A phenylalanine on a helix of the target, a lipocalin-like domain-containing protein from a Bacteroidales bacterium, stands at one edge of a largely hydrophobic site. Beside it lie more aromatic side chains, exposed strands and proline-containing loops. The binder is a 71-residue minibinder with three helices.

Target sequence: MRNTICLSIITTVLLLTACSKDKKSERFRLLTTPVWVSESILVDGEEAAGDWDFLNEFTGEAKFNEDGTGSFGSFTGQWRFNEAETEITITTETMPLPIVTIIIELTSERLEISTVTLNPKNPSESAEVTMIFKTR

Starting binder: NKIEEIFARALESIKKKAEKSEQYQEYYEKVKELFEEYKKAEKDPDADEEEIKRLARMLRIAIMAAASFLQ

Folding the sequences together gives this model.
Amino acid sequence: MRNTICLSIITTVLLLTACSKDKKSERFRLLTTPVWVSESILVDGEEAAGDWDFLNEFTGEAKFNEDGTGSFGSFTGQWRFNEAETEITITTETMPLPIVTIIIELTSERLEISTVTLNPKNPSESAEVTMIFKTR
Amino acid sequence: NKIEEIFARALESIKKKAEKSEQYQEYYEKVKELFEEYKKAEKDPDADEEEIKRLARMLRIAIMAAASFLQ
Repeated sequence: MRNTICLSIITTVLLLTACSKDKKSERFRLLTTPVWVSESILVDGEEAAGDWDFLNEFTGEAKFNEDGTGSFGSFTGQWRFNEAETEITITTETMPLPIVTIIIELTSERLEISTVTLNPKNPSESAEVTMIFKTR
Repeated sequence: NKIEEIFARALESIKKKAEKSEQYQEYYEKVKELFEEYKKAEKDPDADEEEIKRLARMLRIAIMAAASFLQ
């Protein structure tokens, strides 16, 4: 009879612990589960080429690990969401500064992010860089 | 040279934004350090051409990182 009370208490603690352990957002799971394969890089809606070839450093694969580490084309480093999970900030050992990106689309099959740079031929002008990935 | 002039103009744009934001001041200084490295390598007659190309790529990525905080 007294073992029934102890079993009840243990069950209640396990449920509370399990509840707190499962607080990963769906957007976190969507981002961190797959390997992302670069499909295209667009500049102001057109395929990046020529003077934009420095962006090829970001082609290939990207992986966002649950521990906040990751790889992003030729770079390795860290990532984080902002509070709203609408932005990804990437920090690497080899880039001197973090890069802030805006999430345009995140599904189980597609990641589309954008950021801003300066036009390499006319640096008084900004350009929008869009990076599009699909799952492997 | 034309490439150096383009980078100098990019740095000037970032510098003007840094005057309006403390966050950009740190970014400007890091991009400027890379630009000084690029200029030094470009003037060095013994510098490896692949190192100069690498510095130019890194400088363009640093400019993008600084610009990613633009409105």

At the outset, binder helix 3 lies across the site, with I61 and M64 against the patch around target F54 and F58. Helix 1 reaches the target loop carrying P123, and helix 2 leans on target P96 and L97. Every structure and every change in binding described here is predicted, and none is measured. Each round edits the parent, meaning the best design so far, and is judged against it.

Round 1 makes A10G and I61M, and the pair is disfavored by the calculation. Binder A10 rests on target P123, which glycine only grazes. M61 keeps most of the isoleucine's partners but loses target F75, while binder M64 slips off target L55 and T115. A looser hydrophobic fit or a helix softened by glycine could be responsible. The parent stays.

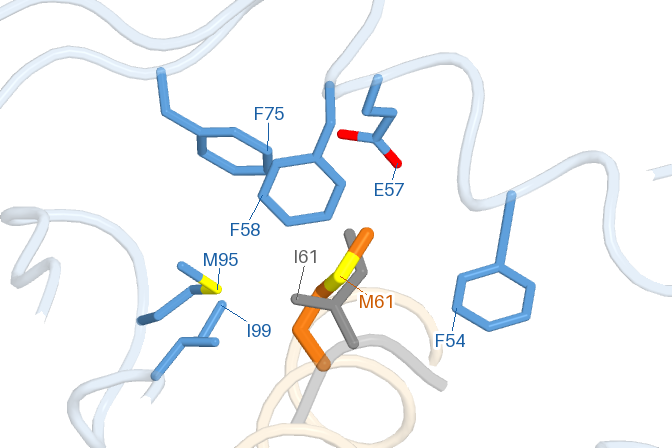
I61M among target F54, E57, F58, F75 and M95, with the old side chain gray, the new one orange and target residues blue. These views use one predicted model apiece and draw its polar contacts as dashes; the text goes by what most predictions agree on, which may be fewer bonds.

Round 2, I6Y with R57K, is predicted to improve binding. Where I6 meets only target P123, tyrosine also lies along N119, P120 and K121 and hydrogen-bonds to the N119 backbone. Binder K57 preserves the salt bridge to target E57 and adds packing against F54. Broader coverage of the loop is a plausible reason, although either edit may contribute. Both are carried forward.

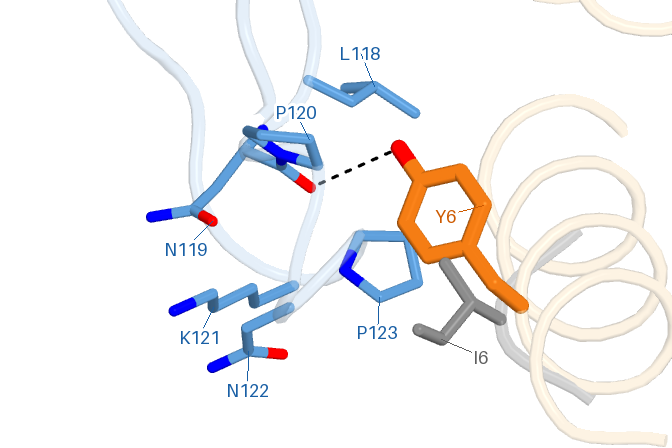
I6Y beside the target loop from L118 to P123.

In round 3 the edit is A67M, and the modelled interaction gets stronger. Alanine already touches target V116 and T117, and methionine extends that contact to L118. Its long, flexible side chain probably covers nonpolar surface that a methyl group cannot reach. The gain comes even though binder R9 loses its hydrogen bond to target N122. M67 joins the parent.

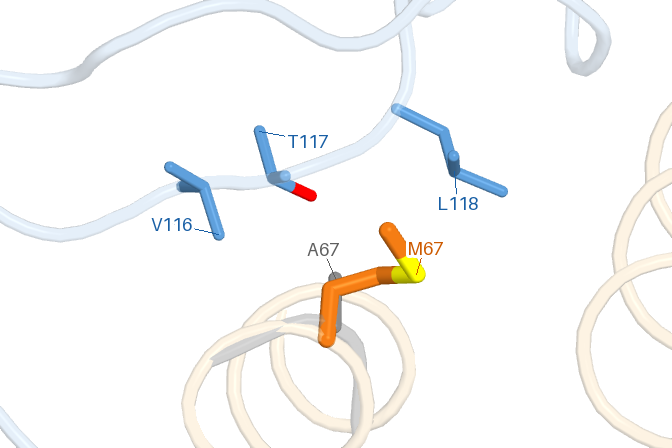
A67M next to target V116, T117 and L118.

Round 4 combines R60L and A65G, leaving predicted binding about the same. Leucine stays on target F54 but gives up the arginine's packing and backbone hydrogen bond at target P120. Glycine only skims target L97 and I99, where alanine sits snugly. A new hydrogen bond from the binder's M64 backbone to target T117 may offset these losses. Neither edit is kept.

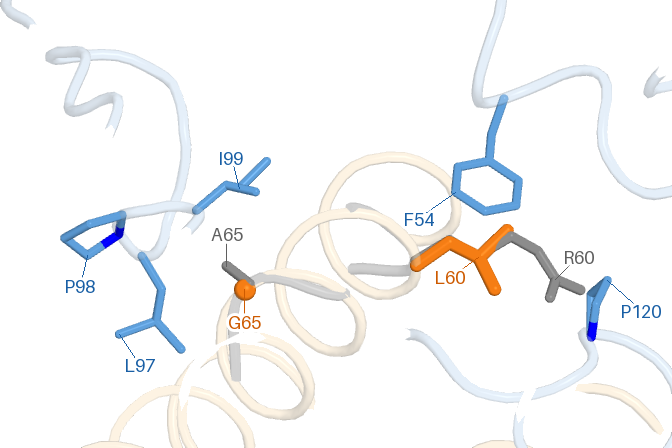
R60L and A65G with target F54, L97, P98, I99 and P120.

Round 5 introduces Y27K and M58K, a combination computed to be strongly unfavorable. In the parent, Y27 covers target L97 and M58 covers target M95. The variant cannot be placed reliably on the target, so its contacts are unknown. Putting charges against nonpolar side chains is a likely cost, but the blame cannot be divided. Both edits are dropped.

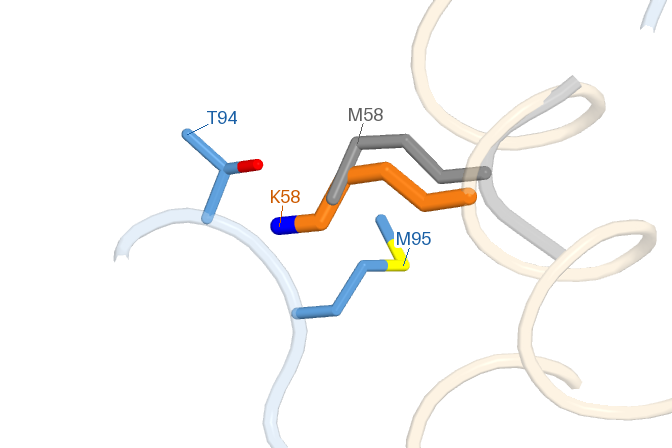
M58K near target T94 and M95, with the variant superimposed on the parent's pose.

With A10M and F69L, the round 6 design outperforms the parent in silico. Methionine settles against target L118 and P120, where alanine hardly reaches the loop. Position 69 shifts from target P98 and V100 to L97 and P98. Binder S13 and R60 gain hydrogen bonds to the backbones of target P123 and D51, respectively, while binder Y6 loses its bond to target N119. Either edit could drive this resettling, and both enter the parent.

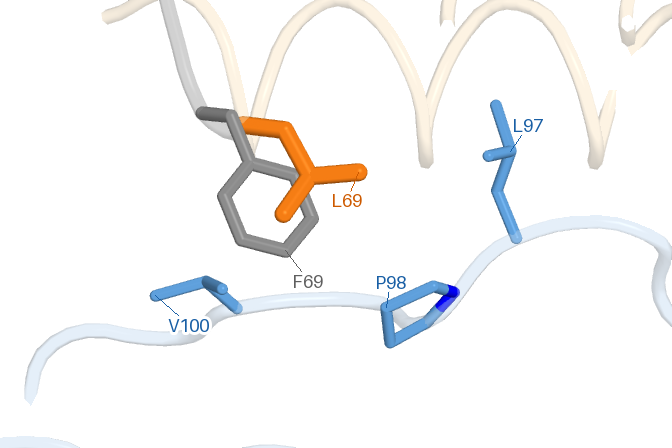
F69L alongside target L97, P98 and V100.

Round 7 tests K32V with L69A, and the modelled interaction gets weaker. Binder position 32 has no lasting contact with the target in either form. Alanine at 69 lets go of target L97 and P98 and merely brushes V100. That lost packing is the simpler explanation, though valine could also unsettle helix 2. The parent is unchanged.

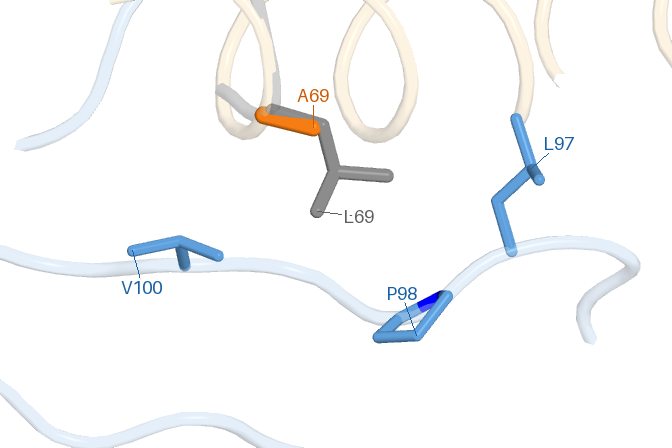
L69A with target L97, P98 and V100.

Round 8 pairs M67S with Q71I and is predicted to impair binding severely. Serine remains on target V116 and T117 but falls short of L118, while binder residue 71 touches V116 either way. Farther off, binder Y6 and M10 lose some loop contacts. The result agrees with round 3 in suggesting that methionine's reach matters, although Q71I may share the cost. Neither is adopted.

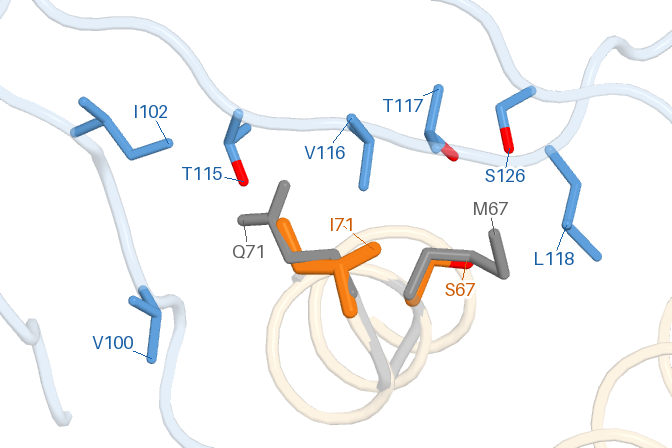
M67S and Q71I near target V100, I102 and T115 through L118.

Round 9 makes the single edit I14L, with no appreciable computed effect. Isoleucine packs against target L118, whereas leucine makes only glancing contact, and binder K17 picks up a hydrogen bond to the backbone of target S124. These small changes may cancel out. The parent keeps I14.

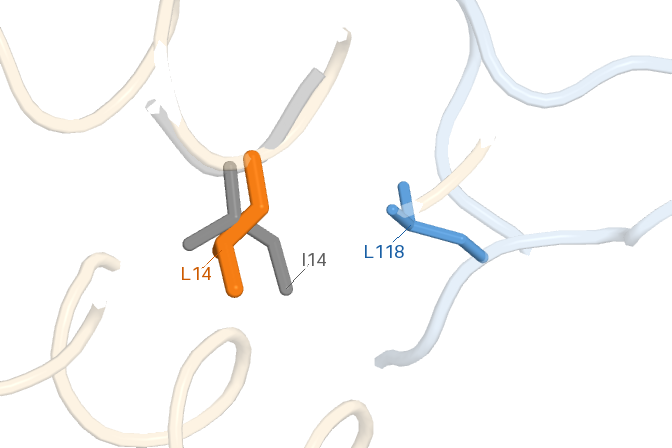
I14L beside target L118.

In round 10, M10W and Q71E are heavily disfavored by the calculation. Tryptophan touches more of the target loop than methionine does, adding N119 and P123 and a hydrogen bond to the N119 backbone. However, binder Y6 and R60 both leave target P120, and R60 loses its bond to target D51. The bulky ring may crowd out its neighbors. Binder E71 still meets target V116, but brings a charge to that nonpolar spot. The edits are discarded.

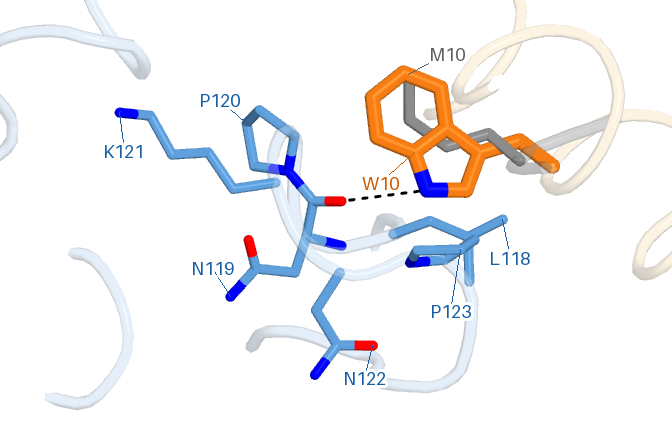
M10W against target residues L118 to P123.

Round 11 brings Y27K together with M67P, and the variant underperforms by a wide margin in silico. Lysine still reaches target L97, while proline retains target T117 and L118 but loses V116. Binder M58 also parts from target M95. Proline lacks the amide hydrogen that a helix uses, so it may distort the end of helix 3. Y27K, also present in round 5, remains a suspect without being isolated. The parent stands.

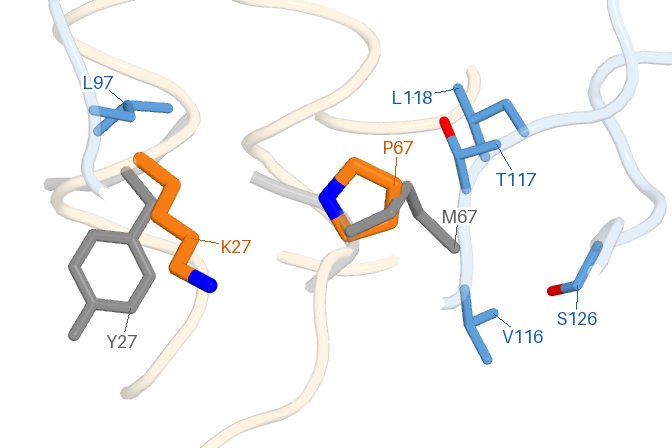
M67P and Y27K with target L97, V116, T117 and L118.

The round 12 edits, R60K and L69K, are computed to be unfavorable. K60 keeps target F54 but loses the arginine's contact with P120 and its hydrogen bond to D51. K69 moves from target L97 and P98 to V100. Since replacing R60 is tolerated in round 4, the loss of a hydrophobic residue at 69 may matter more. Neither lysine is retained.

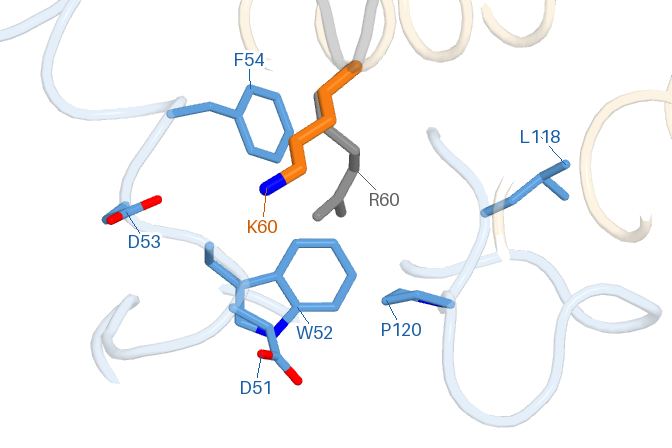
R60K near target D51, W52, F54 and P120.

Round 13 tries I14F, which is predicted to impair binding. Unlike isoleucine, the phenylalanine finds no stable contact with target L118 or any other target residue. Binder M10 also comes away from target L118 and P120, and binder Y6 shifts along the loop. The ring seems too large for this position and may change how helix 1 sits. I14 stays.

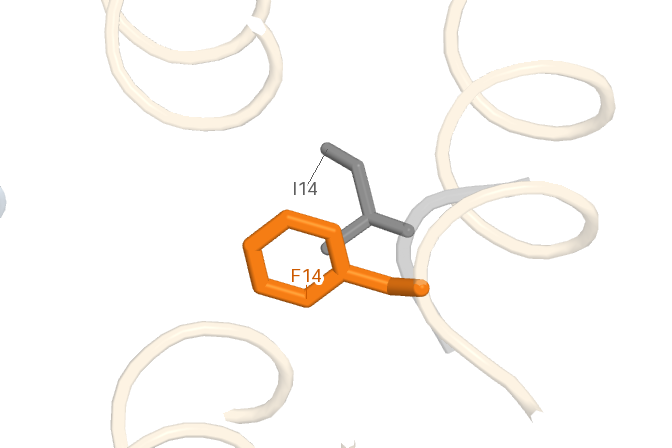
I14F with the parent superimposed on the new pose and no target residue near enough to draw.

For round 14 the edits are K30L and R60I, and the modelled interaction weakens. Leucine touches target L97, as lysine does. Isoleucine holds target F54 but loses D51 and P120. Leucine at 60 is similarly limited in round 4 without a net penalty, so the contacts alone do not explain this result. Both edits are set aside.

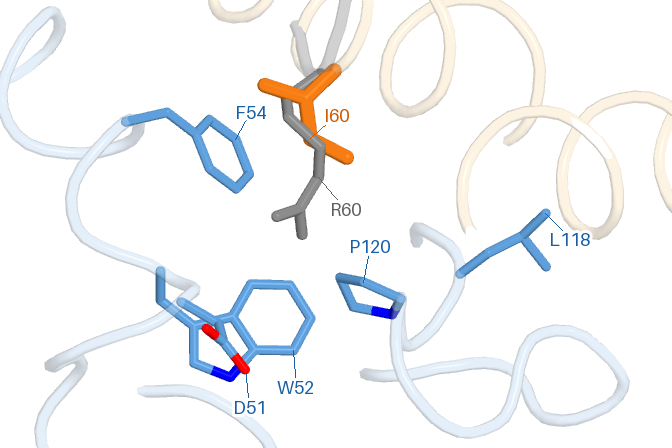
R60I with target D51, W52, F54, L118 and P120.

Round 15 makes A66L, and the calculation disfavors it. Leucine presses against target L97, which alanine scarcely reaches. Binder helix 2 gains contacts with target P96, L97 and P98, but binder A62 loses P96. The extra bulk may wedge this loop out of its preferred fit, so added contact need not help. The parent keeps A66.

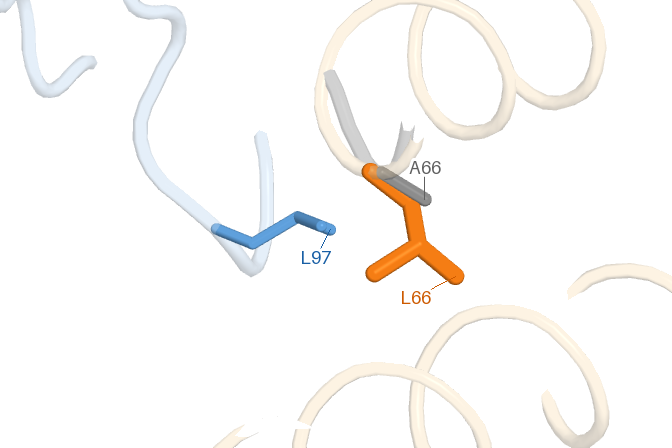
A66L next to target L97.

Round 16 applies the reversion M10A and performs on a par with the parent in silico. The methionine's packing on target L118 and P120 fades, as does the bond from binder R60 to target D51, but binder Y6 regains its hydrogen bond to target N119. The loop appears to accept either arrangement. Because this variant retains L69, it points to F69L as the main source of the round 6 gain. M10 remains in the parent.

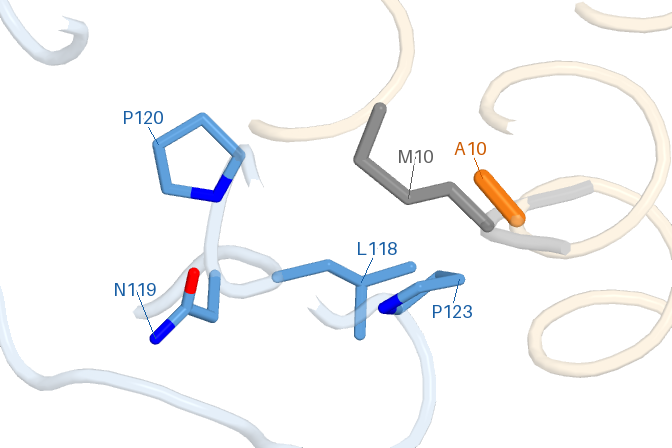
M10A beside target L118, N119, P120 and P123.

In round 17, I61L leaves the modelled interaction essentially unchanged. Leucine loses target E57 but preserves the hydrophobic contacts with F54, F58, F75 and M95. This patch seems to accept either branched side chain, and both reach F75, which the methionine of round 1 does not. The parent retains I61.

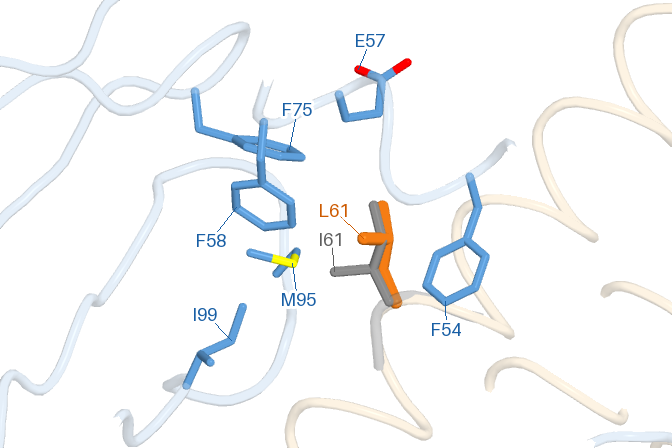
I61L among target F54, E57, F58, F75 and M95.

The best design overall is the one made in round 6. It carries I6Y, A10M, R57K, A67M and F69L, and is predicted to bind far better than the starting design.

Final binder: NKIEEYFARMLESIKKKAEKSEQYQEYYEKVKELFEEYKKAEKDPDADEEEIKRLAKMLRIAIMAAMSLLQ

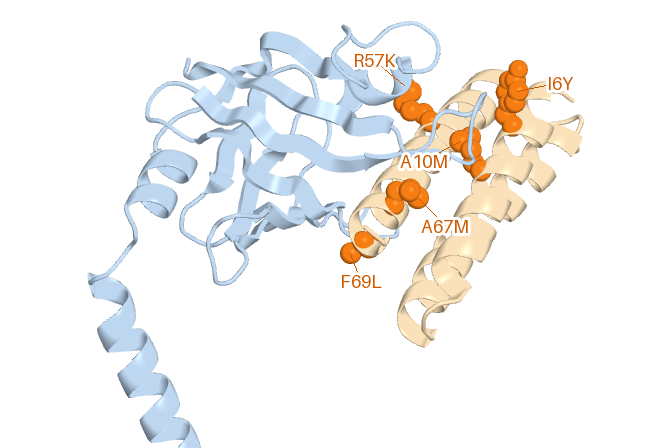
The final complex, with the target pale blue, the binder pale orange and side chains that differ from the start as orange spheres.

Against this target, the predictions favor a binder whose helix 3 presents a closely fitted hydrophobic face. Isoleucine or leucine at 61 suits the patch formed by target F54, F58, F75 and M95, with binder M64 alongside. Methionine at 67, reaching target L118, has the clearest individual support, and leucine at 69 fits target L97 and P98. At the rim, the predictions favor tyrosine at 6 along the target's P120 loop together with lysine at 57 opposite target E57, though these are tested only as a pair. Binder position 10 accepts alanine or methionine, and 14 accepts isoleucine or leucine. Arginine at 60 is a reasonable choice without appearing essential.

The predictions argue against extra bulk in the form of phenylalanine at binder position 14 or leucine at 66. Paired edits add less certain warnings against tryptophan at 10, serine or proline at 67, alanine at 69, and lysine at 27, 58 or 69, where the binder faces the nonpolar stretch from target M95 to P98.